# Design review: a helical minibinder for a Synechococcales phospholipase/carboxylesterase/thioesterase domain protein

The starting design was a 63-residue minibinder that met this target with two helices.

Target sequence: MRLIFLHGWGANAADLMPLGEALQAQLPASSVELQVQSWDAPDAHPAGGGARQWYDLNTPGWPQRPQAVLDLGKRLDTELQAAGSEPVVLFGFSQGAAMAIEVGLPRPLAGVIGCSGYPHPNWSLEHVPQAPTLLMHGSGDVVVPVAAQAALTAEISRVGGQVEVFTFSGGHTIPVEAVERAATFLAAL

Starting binder: SDDDDYEELIEEQVDEWEEGFEEEKEILEEIIEEFGDSAAGKAAKLKLSEMKSIMRPLLAYFR

The predicted pose of the binder on its target:
């Protein structure tokens, strides 16, 4: 199983790499082995210092988002072709979760996990996603409201998609109970 | 109706978010004022910048 992490705005690929070991440790000993990748977003973040972004958040309407979606889609299509019959799962956090949802759900993935994600402007699903989706969110998230999880859930359900929801106590983060919930989801794929 | 229940849930969650946002913003502004260029001050500036950058578009999305 290829598991690809997509980091949040102002983070980088290294920030989510430890999550792969944590997830593998939560899986049953007989279960799937995770082939972990963590992808850097293509653009430098205004903060510098190795911080990355999928698209600029500061400009109203997020005008770079459409191109960012296309570029990540091309990279993911190449990865899917290279994977052949190996299952591919995306796991995104925050901006990376918004990317995982818009880019991943139209594709023949084995699963999509989004933690603290949000719907992109004018985003909608045209077809039933093949991939089951897990959405996780902190009820006290002051960065991205938990209402964003409800909006994502409503759209996936509207088209008949498979969506599971986990709301945890806390804020804008991936707590240990979310890691455990994600491992359960991965084991059931 | 299910649509009325959904709309009410969204309103409640967005209202709670705005309240939590304002509380966190005040805390971060205080940290920035007292700790400036320290590691704590820089982290607070980054978090506040992210919060503000997401707040306006998502608030417009729900309202």
């Amino acid at each position: 199983m290829r598991l690809i992490f997509l980091h949040g705005w102002g983070a980088n690929a290294a920030d989510l790499m430890p999550l792969g070991e944590a997830l593998q440790a939560q899986l049953p000993a007989s279960s799937v082995e995770l082939q972990v990748q963590s992808w850097d977003a293509p653009d430098a973040h205004p903060a510098g210092g190795g911080a990355r972004q999928w698209y600029d958040l500061n400009t109203p309407g997020w005008p770079q988002r459409p191109q960012a979606v296309l570029d990540l889609g091309k990279r993911l299509d190449t990865e899917l072709q290279a994977a052949g019959s190996e299952p591919v799962v995306l796991f995104g956090f925050s901006q990376g979760a918004a990317m995982a949802i818009e880019v991943g759900l139209p594709r023949p993935l084995a699963g999509v996990i989004g933690c603290s994600g949000y719907p992109h402007p004018n985003w909608s699903l045209e077809h039933v996603p093949q991939a089951p989706t897990l959405l996780m969110h902190g009820s006290g998230d002051v960065v991205v409201p938990v209402a964003a999880q409800a909006a994502l859930t409503a759209e996936i359900s509207r088209v008949g998609g498979q969506v599971e929801v986990f709301t945890f106590s806390g804020g804008h983060t991936i707590p240990v109970e979310a890691v455990e919930r994600a491992a359960t989801f991965l084991a059931a794929l | 109706s299910d649509d009325d229940d959904y709309e009410e849930l969204i309103e409640e969650q967005v209202d709670e978010w705005e309240e939590g946002f304002e509380e966190e913003k005040e805390i971060l502004e205080e940290i920035i004022e007292e700790f400036g260029d320290s590691a704590a001050g820089k982290a607070a500036k980054l978090k506040l910048s992210e919060m503000k950058s997401i707040m306006r578009p998502l608030l417009a999305y729900f309202r």

All structures and binding effects were computed, and none was measured.

The binder's first helix ran along the target from Val142 to Ala154, making contact through Tyr6, Ile10, Gln13, Trp17 and Glu24. The second lay across target loops bearing Trp9, Leu57, Trp62, Tyr118 and Val143, and ended near target Ala147 and Ala151. Each variant was built on the running best, initially the starting design. Residues below are the binder's unless marked as the target's.

## Glu50Asp + Ile54Val

Glu50 lay against target Trp9 and Val143, and Ile54 against target Leu57, Val143 and Val144. Next to the running best, this variant was predicted to bind far worse. Asp50 kept only target Trp9, and Val54 merely grazed its neighbours. Both side chains were a carbon shorter, and either could have loosened the packing.

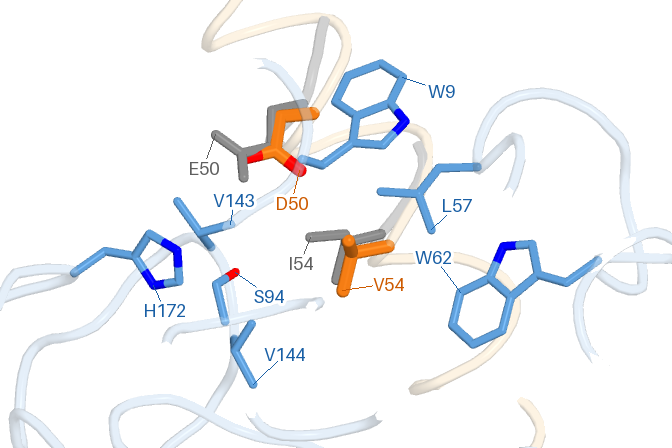
Glu50Asp + Ile54Val near target Trp9, Leu57, Val143 and Val144, with old side chains gray, new ones orange and target residues blue. Dashes in these pictures mark polar contacts in a single prediction; some don't hold up in repeat predictions, and the text doesn't count them.

## Tyr61Ile

Tyr61 touched target Pro119 and Ala151. The computed binding call was essentially no change, and Tyr61 stayed. Isoleucine kept only the proline contact, suggesting that the ring's reach to the alanine added little.

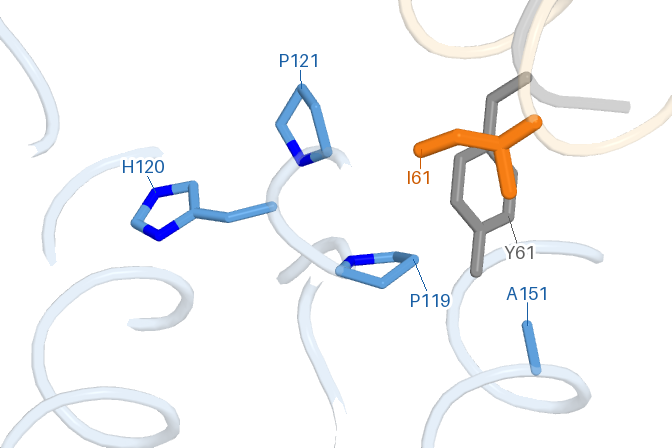
Tyr61Ile near target Pro119 and Ala151.

## Gln13Ala

Gln13 rested on target Val146 and Ala147, hydrogen-bonding to the latter's backbone. The binder bearing alanine was expected to engage the target less tightly. Ala13 hardly reached either residue, and Ile54 lost target Val143. New second-helix contacts with target Trp9 and Ser94 apparently did not compensate.

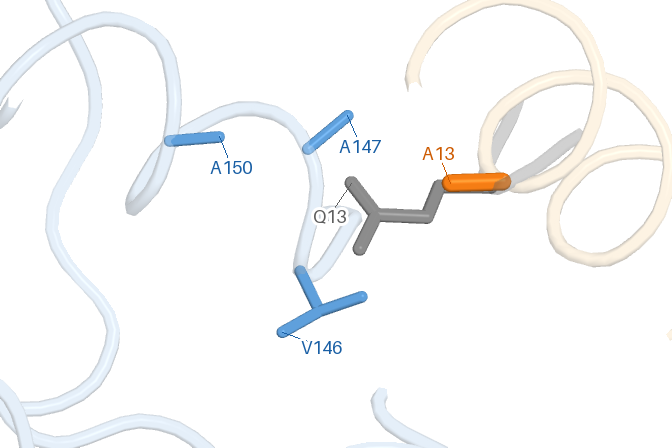
Gln13Ala near target Val146 and Ala147.

## Leu9Tyr

Leu9 had no consistent contact with the target. Tyrosine improved predicted binding and was carried forward. Its ring settled on target Ala150, probably covering a small hydrophobic surface beyond leucine's reach.

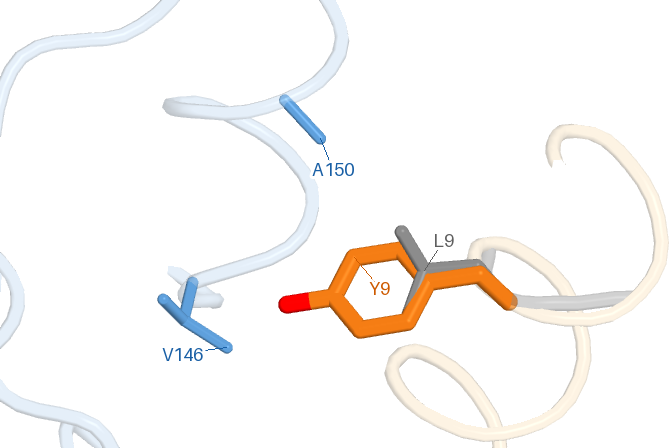
Leu9Tyr near target Val146 and Ala150.

## Trp17Gln

Trp17 packed against target Val142 and Pro145 and hydrogen-bonded to the Val142 backbone. Following the substitution, predicted binding was sharply reduced. The complex could not be modelled reliably. Glutamine can donate a hydrogen bond, but it lacks the broad indole face that probably anchored this helix.

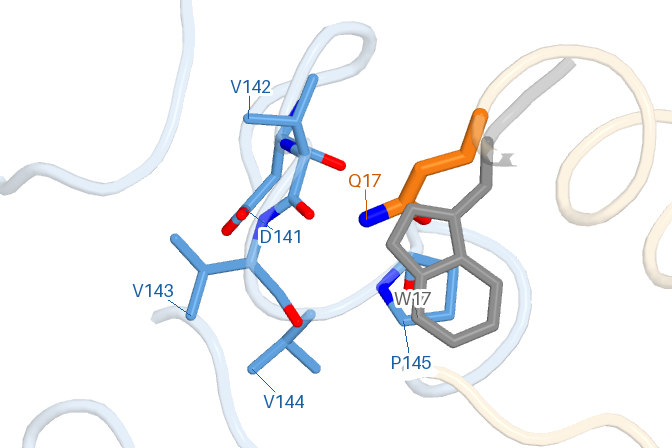
Trp17Gln, laid onto the earlier design's pose, near target Val142 and Pro145.

## Gly20Ser + Leu58Ala

Gly20 only brushed target Val142, while Leu58 sat against target Tyr118 and Pro145. The pair badly hurt modelled binding. No dependable pose emerged. Removing leucine's hydrophobic bulk was a plausible cause, although serine may also have crowded the interface.

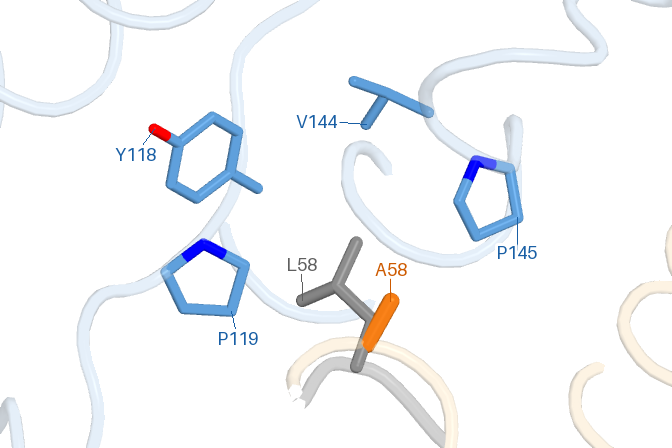
Leu58Ala near target Tyr118 and Pro145.

## Ile54Thr + Phe62Met

Ile54 contacted target Leu57, Val143 and Val144, and Phe62 covered target Ala147 and Ala151. This variant was predicted to bind far worse than the running best. Its placement was uncertain. One substitution put a hydroxyl among hydrophobic residues and the other removed a flat ring, so either could have been responsible.

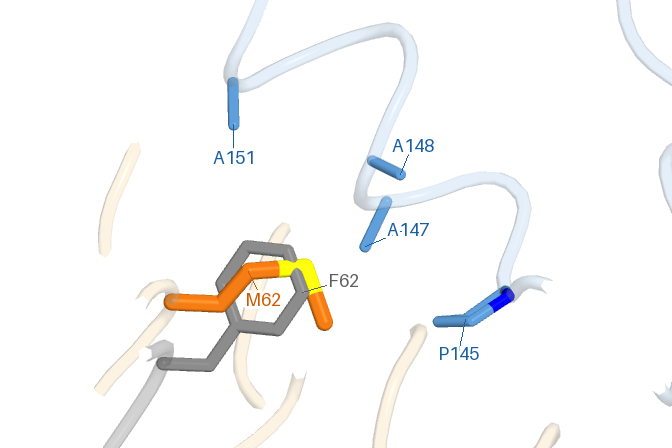
Phe62Met near target Ala147 and Ala151.

## Pro57Ile + Phe62Val

Pro57 leaned on target Trp62, and Phe62 on target Ala147 and Ala151. The computed call was a large loss. Ile57 kept the tryptophan and added target Pro121, but Val62 scarcely reached target Ala151. Ser53 also switched its hydrogen bond from target Asn58 to target Trp62. The lost aromatic cover was a likely contributor, though replacing proline may have altered the helix too.

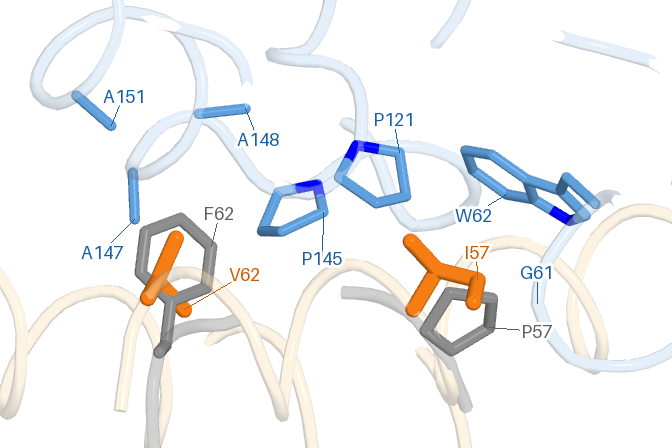
Pro57Ile + Phe62Val near target Trp62, Pro121, Ala147 and Ala151.

## Ile10Leu

Ile10 sat on target Ala147. With leucine, the binder was expected to engage the target much less tightly. That contact survived, Tyr6 gained a hydrogen bond to the target Ala150 backbone, and Ser53 again traded target Asn58 for target Trp62. These contacts did not explain so large a drop.

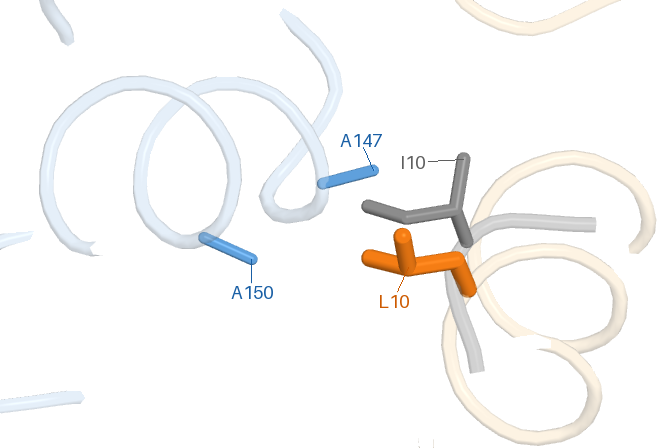
Ile10Leu near target Ala147 and Ala150.

## Leu46Ile + Ile54Arg

Leu46 touched target Ala47 in the running best, and Ile54 met target Leu57, Val143 and Val144. The substitutions made predicted binding far worse. Ile46 kept its contact. Arg54 lay against target Trp62, Tyr118 and Val144 and hydrogen-bonded to target Ser94, while Phe62 lost target Ala151. Burying a charge may have cost more than the bond repaid, though arginine was not tested alone.

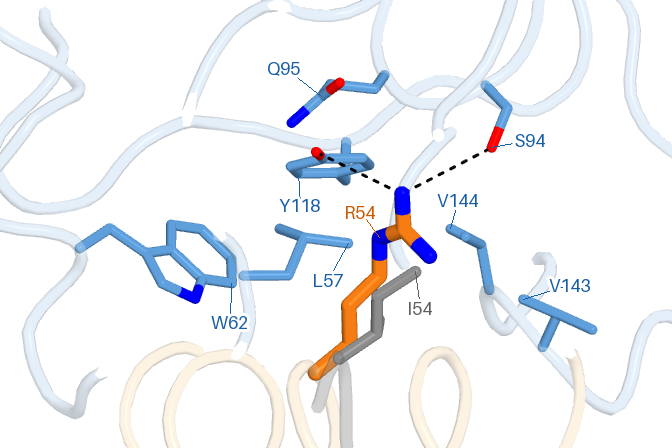
Ile54Arg near target Trp62, Ser94, Tyr118 and Val144.

## Tyr9Ala

Tyr9 covered target Ala150. With alanine there, modelled binding was reduced. Position 9 lost its contact, and Tyr6 came away from target Ala150 and Ala154, suggesting that the ring also helped seat this end of the helix.

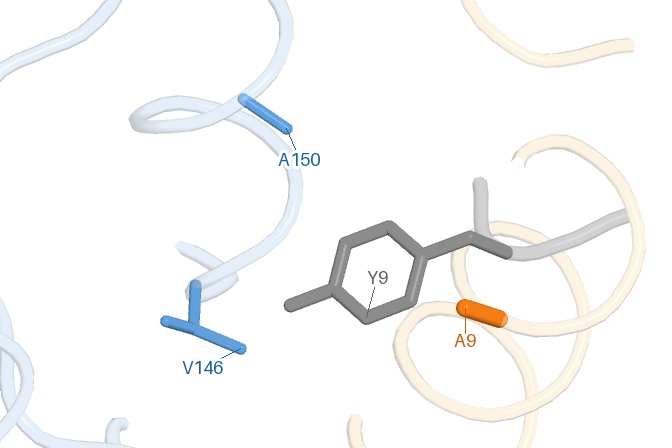
Tyr9Ala near target Val146 and Ala150.

## Ile54Leu

Ile54 still lay among target Leu57, Val143 and Val144. The change helped predicted binding and joined Tyr9 in the running best. Leu54 kept target Leu57 but exchanged the valines for target Trp62 and Tyr118. Leu58 shifted from target Pro145 to Val144, Ser49 met target Trp9, and Glu50 hydrogen-bonded to target Ser94. Branching farther from the backbone probably let leucine fit the aromatic side of this pocket.

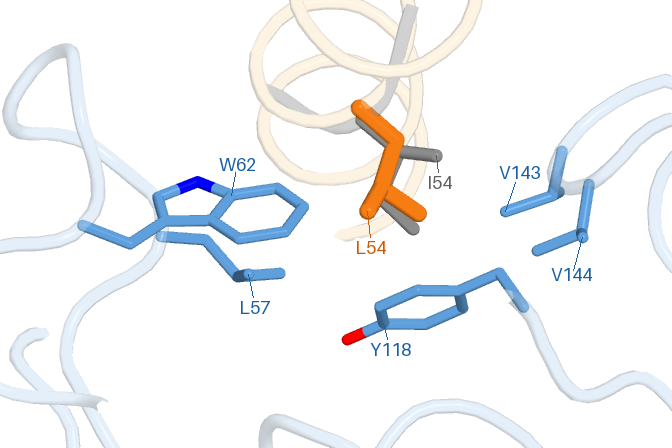
Ile54Leu among target Leu57, Trp62, Tyr118, Val143 and Val144.

## Trp17Asp

Trp17 retained its packing on target Val142 and Pro145 and its bond to the Val142 backbone. The aspartate variant was predicted to bind far worse than the running best. As with glutamine, no reliable pose was found. Aspartate offered neither a ring nor a side-chain hydrogen-bond donor, which probably left the loop unheld.

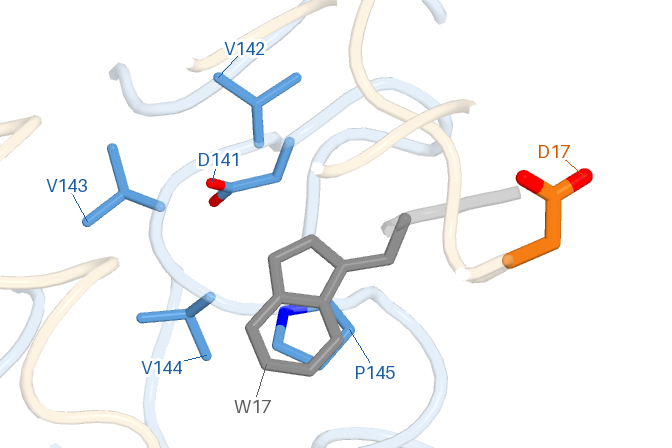
Trp17Asp, laid onto the earlier design's pose, near target Val142 and Pro145.

## Ile10Ala + Gln13Phe

Ile10 contacted target Ala147, and Gln13 both that residue and target Val146. The computed call was a heavy loss. Phe13 kept both neighbours, but Ala10 made no lasting contact and Tyr9 left target Ala150. A gap at position 10 or extra bulk at 13 could have unseated the helix.

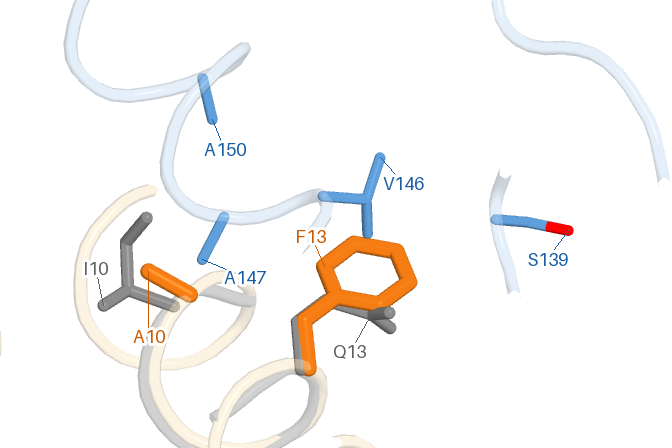
Ile10Ala + Gln13Phe near target Val146, Ala147 and Ala150.

## Glu34Lys

Glu34, on the first helix, had no regular target contact. The lysine variant was expected to engage the target about as tightly as the running best and was not kept. Lys34 also stayed clear, so the charge reversal probably lay too far away to matter.

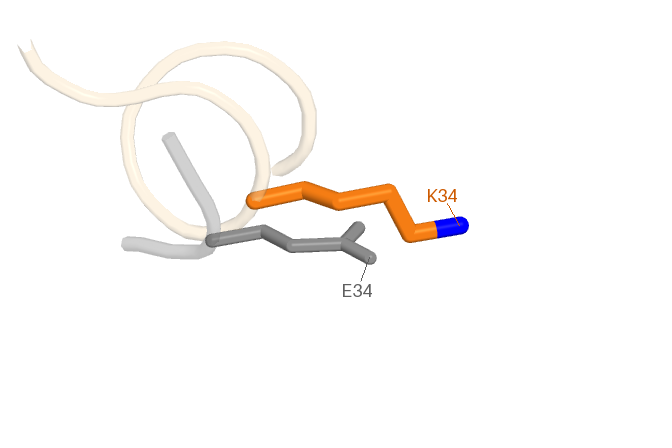
Glu34Lys, with no target residue close enough to be drawn.

## Glu50Met + Ser53Gly

Glu50 packed against target Trp9 and Val143 and hydrogen-bonded to target Ser94. Ser53 touched target Leu57 and bonded to target Asn58. The pair improved predicted binding, and both were carried forward. Met50 kept the packing without the hydrogen bond, while the Gly53 backbone bonded to target Trp62. An uncharged chain may have suited the hydrophobic surroundings, and glycine may have allowed a closer approach, but their effects were not separated.

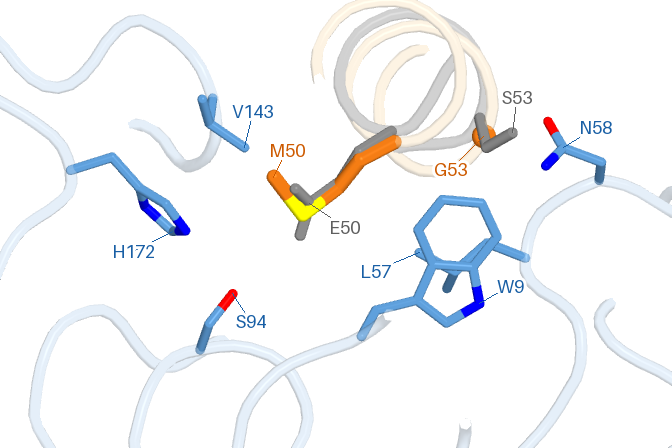
Glu50Met + Ser53Gly near target Trp9, Leu57, Asn58, Ser94 and Val143.

## Phe21Thr + Leu54Phe

Phe21 just skimmed target Val142, and Leu54 nestled against target Leu57, Trp62 and Tyr118. Following these substitutions, predicted binding fell steeply. The binder could not be placed with confidence. Phenylalanine may have overfilled the pocket, or losing Phe21 may have disturbed the binder's own packing.

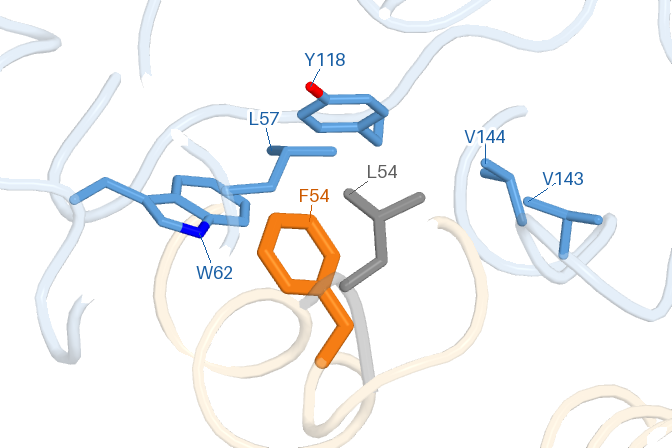
Leu54Phe, laid onto the earlier design's pose, near target Leu57, Trp62 and Tyr118.

## Leu58Asp

Leu58 lay against target Tyr118 and Val144. The change severely hurt modelled binding. Asp58 made no sustained contact, Leu46 lost target Gly10, and Tyr61 lost target Ala151. Like the earlier alanine variant, this pointed to a need for hydrophobic bulk here.

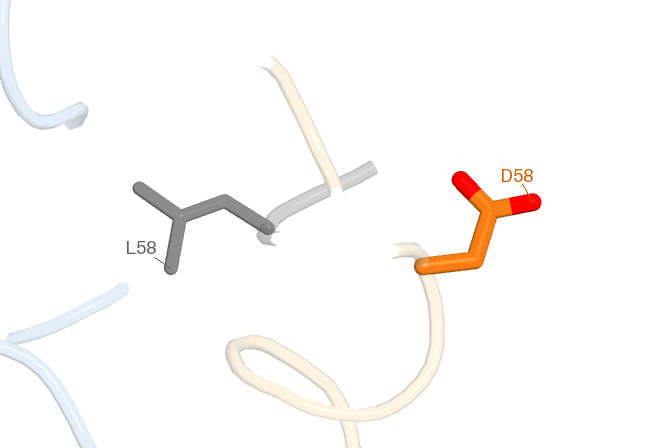
Leu58Asp, with the old binder laid onto the new pose and no target residue close enough to be drawn.

## The resulting design

The overall best carried Leu9Tyr + Glu50Met + Ser53Gly + Ile54Leu. It was predicted to bind far better than the start, with a confidently modelled interface.

Final binder: SDDDDYEEYIEEQVDEWEEGFEEEKEILEEIIEEFGDSAAGKAAKLKLSMMKGLMRPLLAYFR

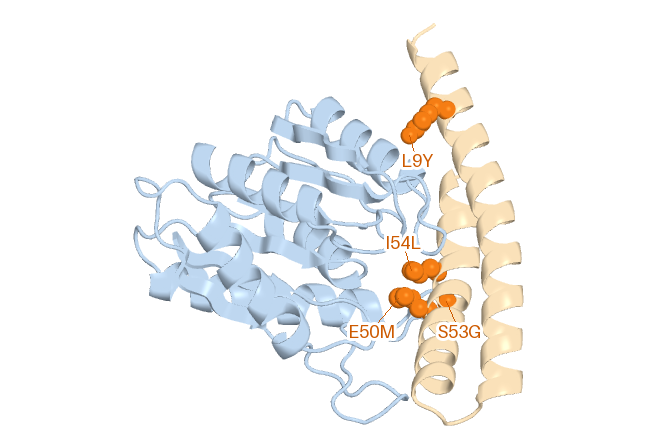
The final complex, with the target pale blue, the binder pale orange and side chains that differ from the start as orange spheres.

## What the target wants

The predictions favored a largely hydrophobic interface. On the first helix, that meant Trp17 packing on and hydrogen-bonding to the target's Val142 loop, Ile10 over target Ala147, and Tyr9 over target Ala150. Glutamine was preferred to alanine at 13.

On the second helix, they favored leucine at 54 against target Leu57, Trp62 and Tyr118, and at 58 against target Tyr118 and Val144. Met50, beside target Trp9 and Val143, was favored as a pair with Gly53. Phe62 over the target's alanines looked worth keeping, although it was only changed alongside other positions. Positions 34 and 61 each tolerated the one substitution tried.

The predictions argued against replacing Trp17 with glutamine or aspartate, putting aspartate at 58, or trimming 9 or 13 to alanine. Valine, threonine, arginine and phenylalanine at 54 were all suspect, though each was tested only in a pair. Even isomers were not interchangeable: replacing isoleucine with leucine improved predicted binding at 54 and greatly weakened it at 10.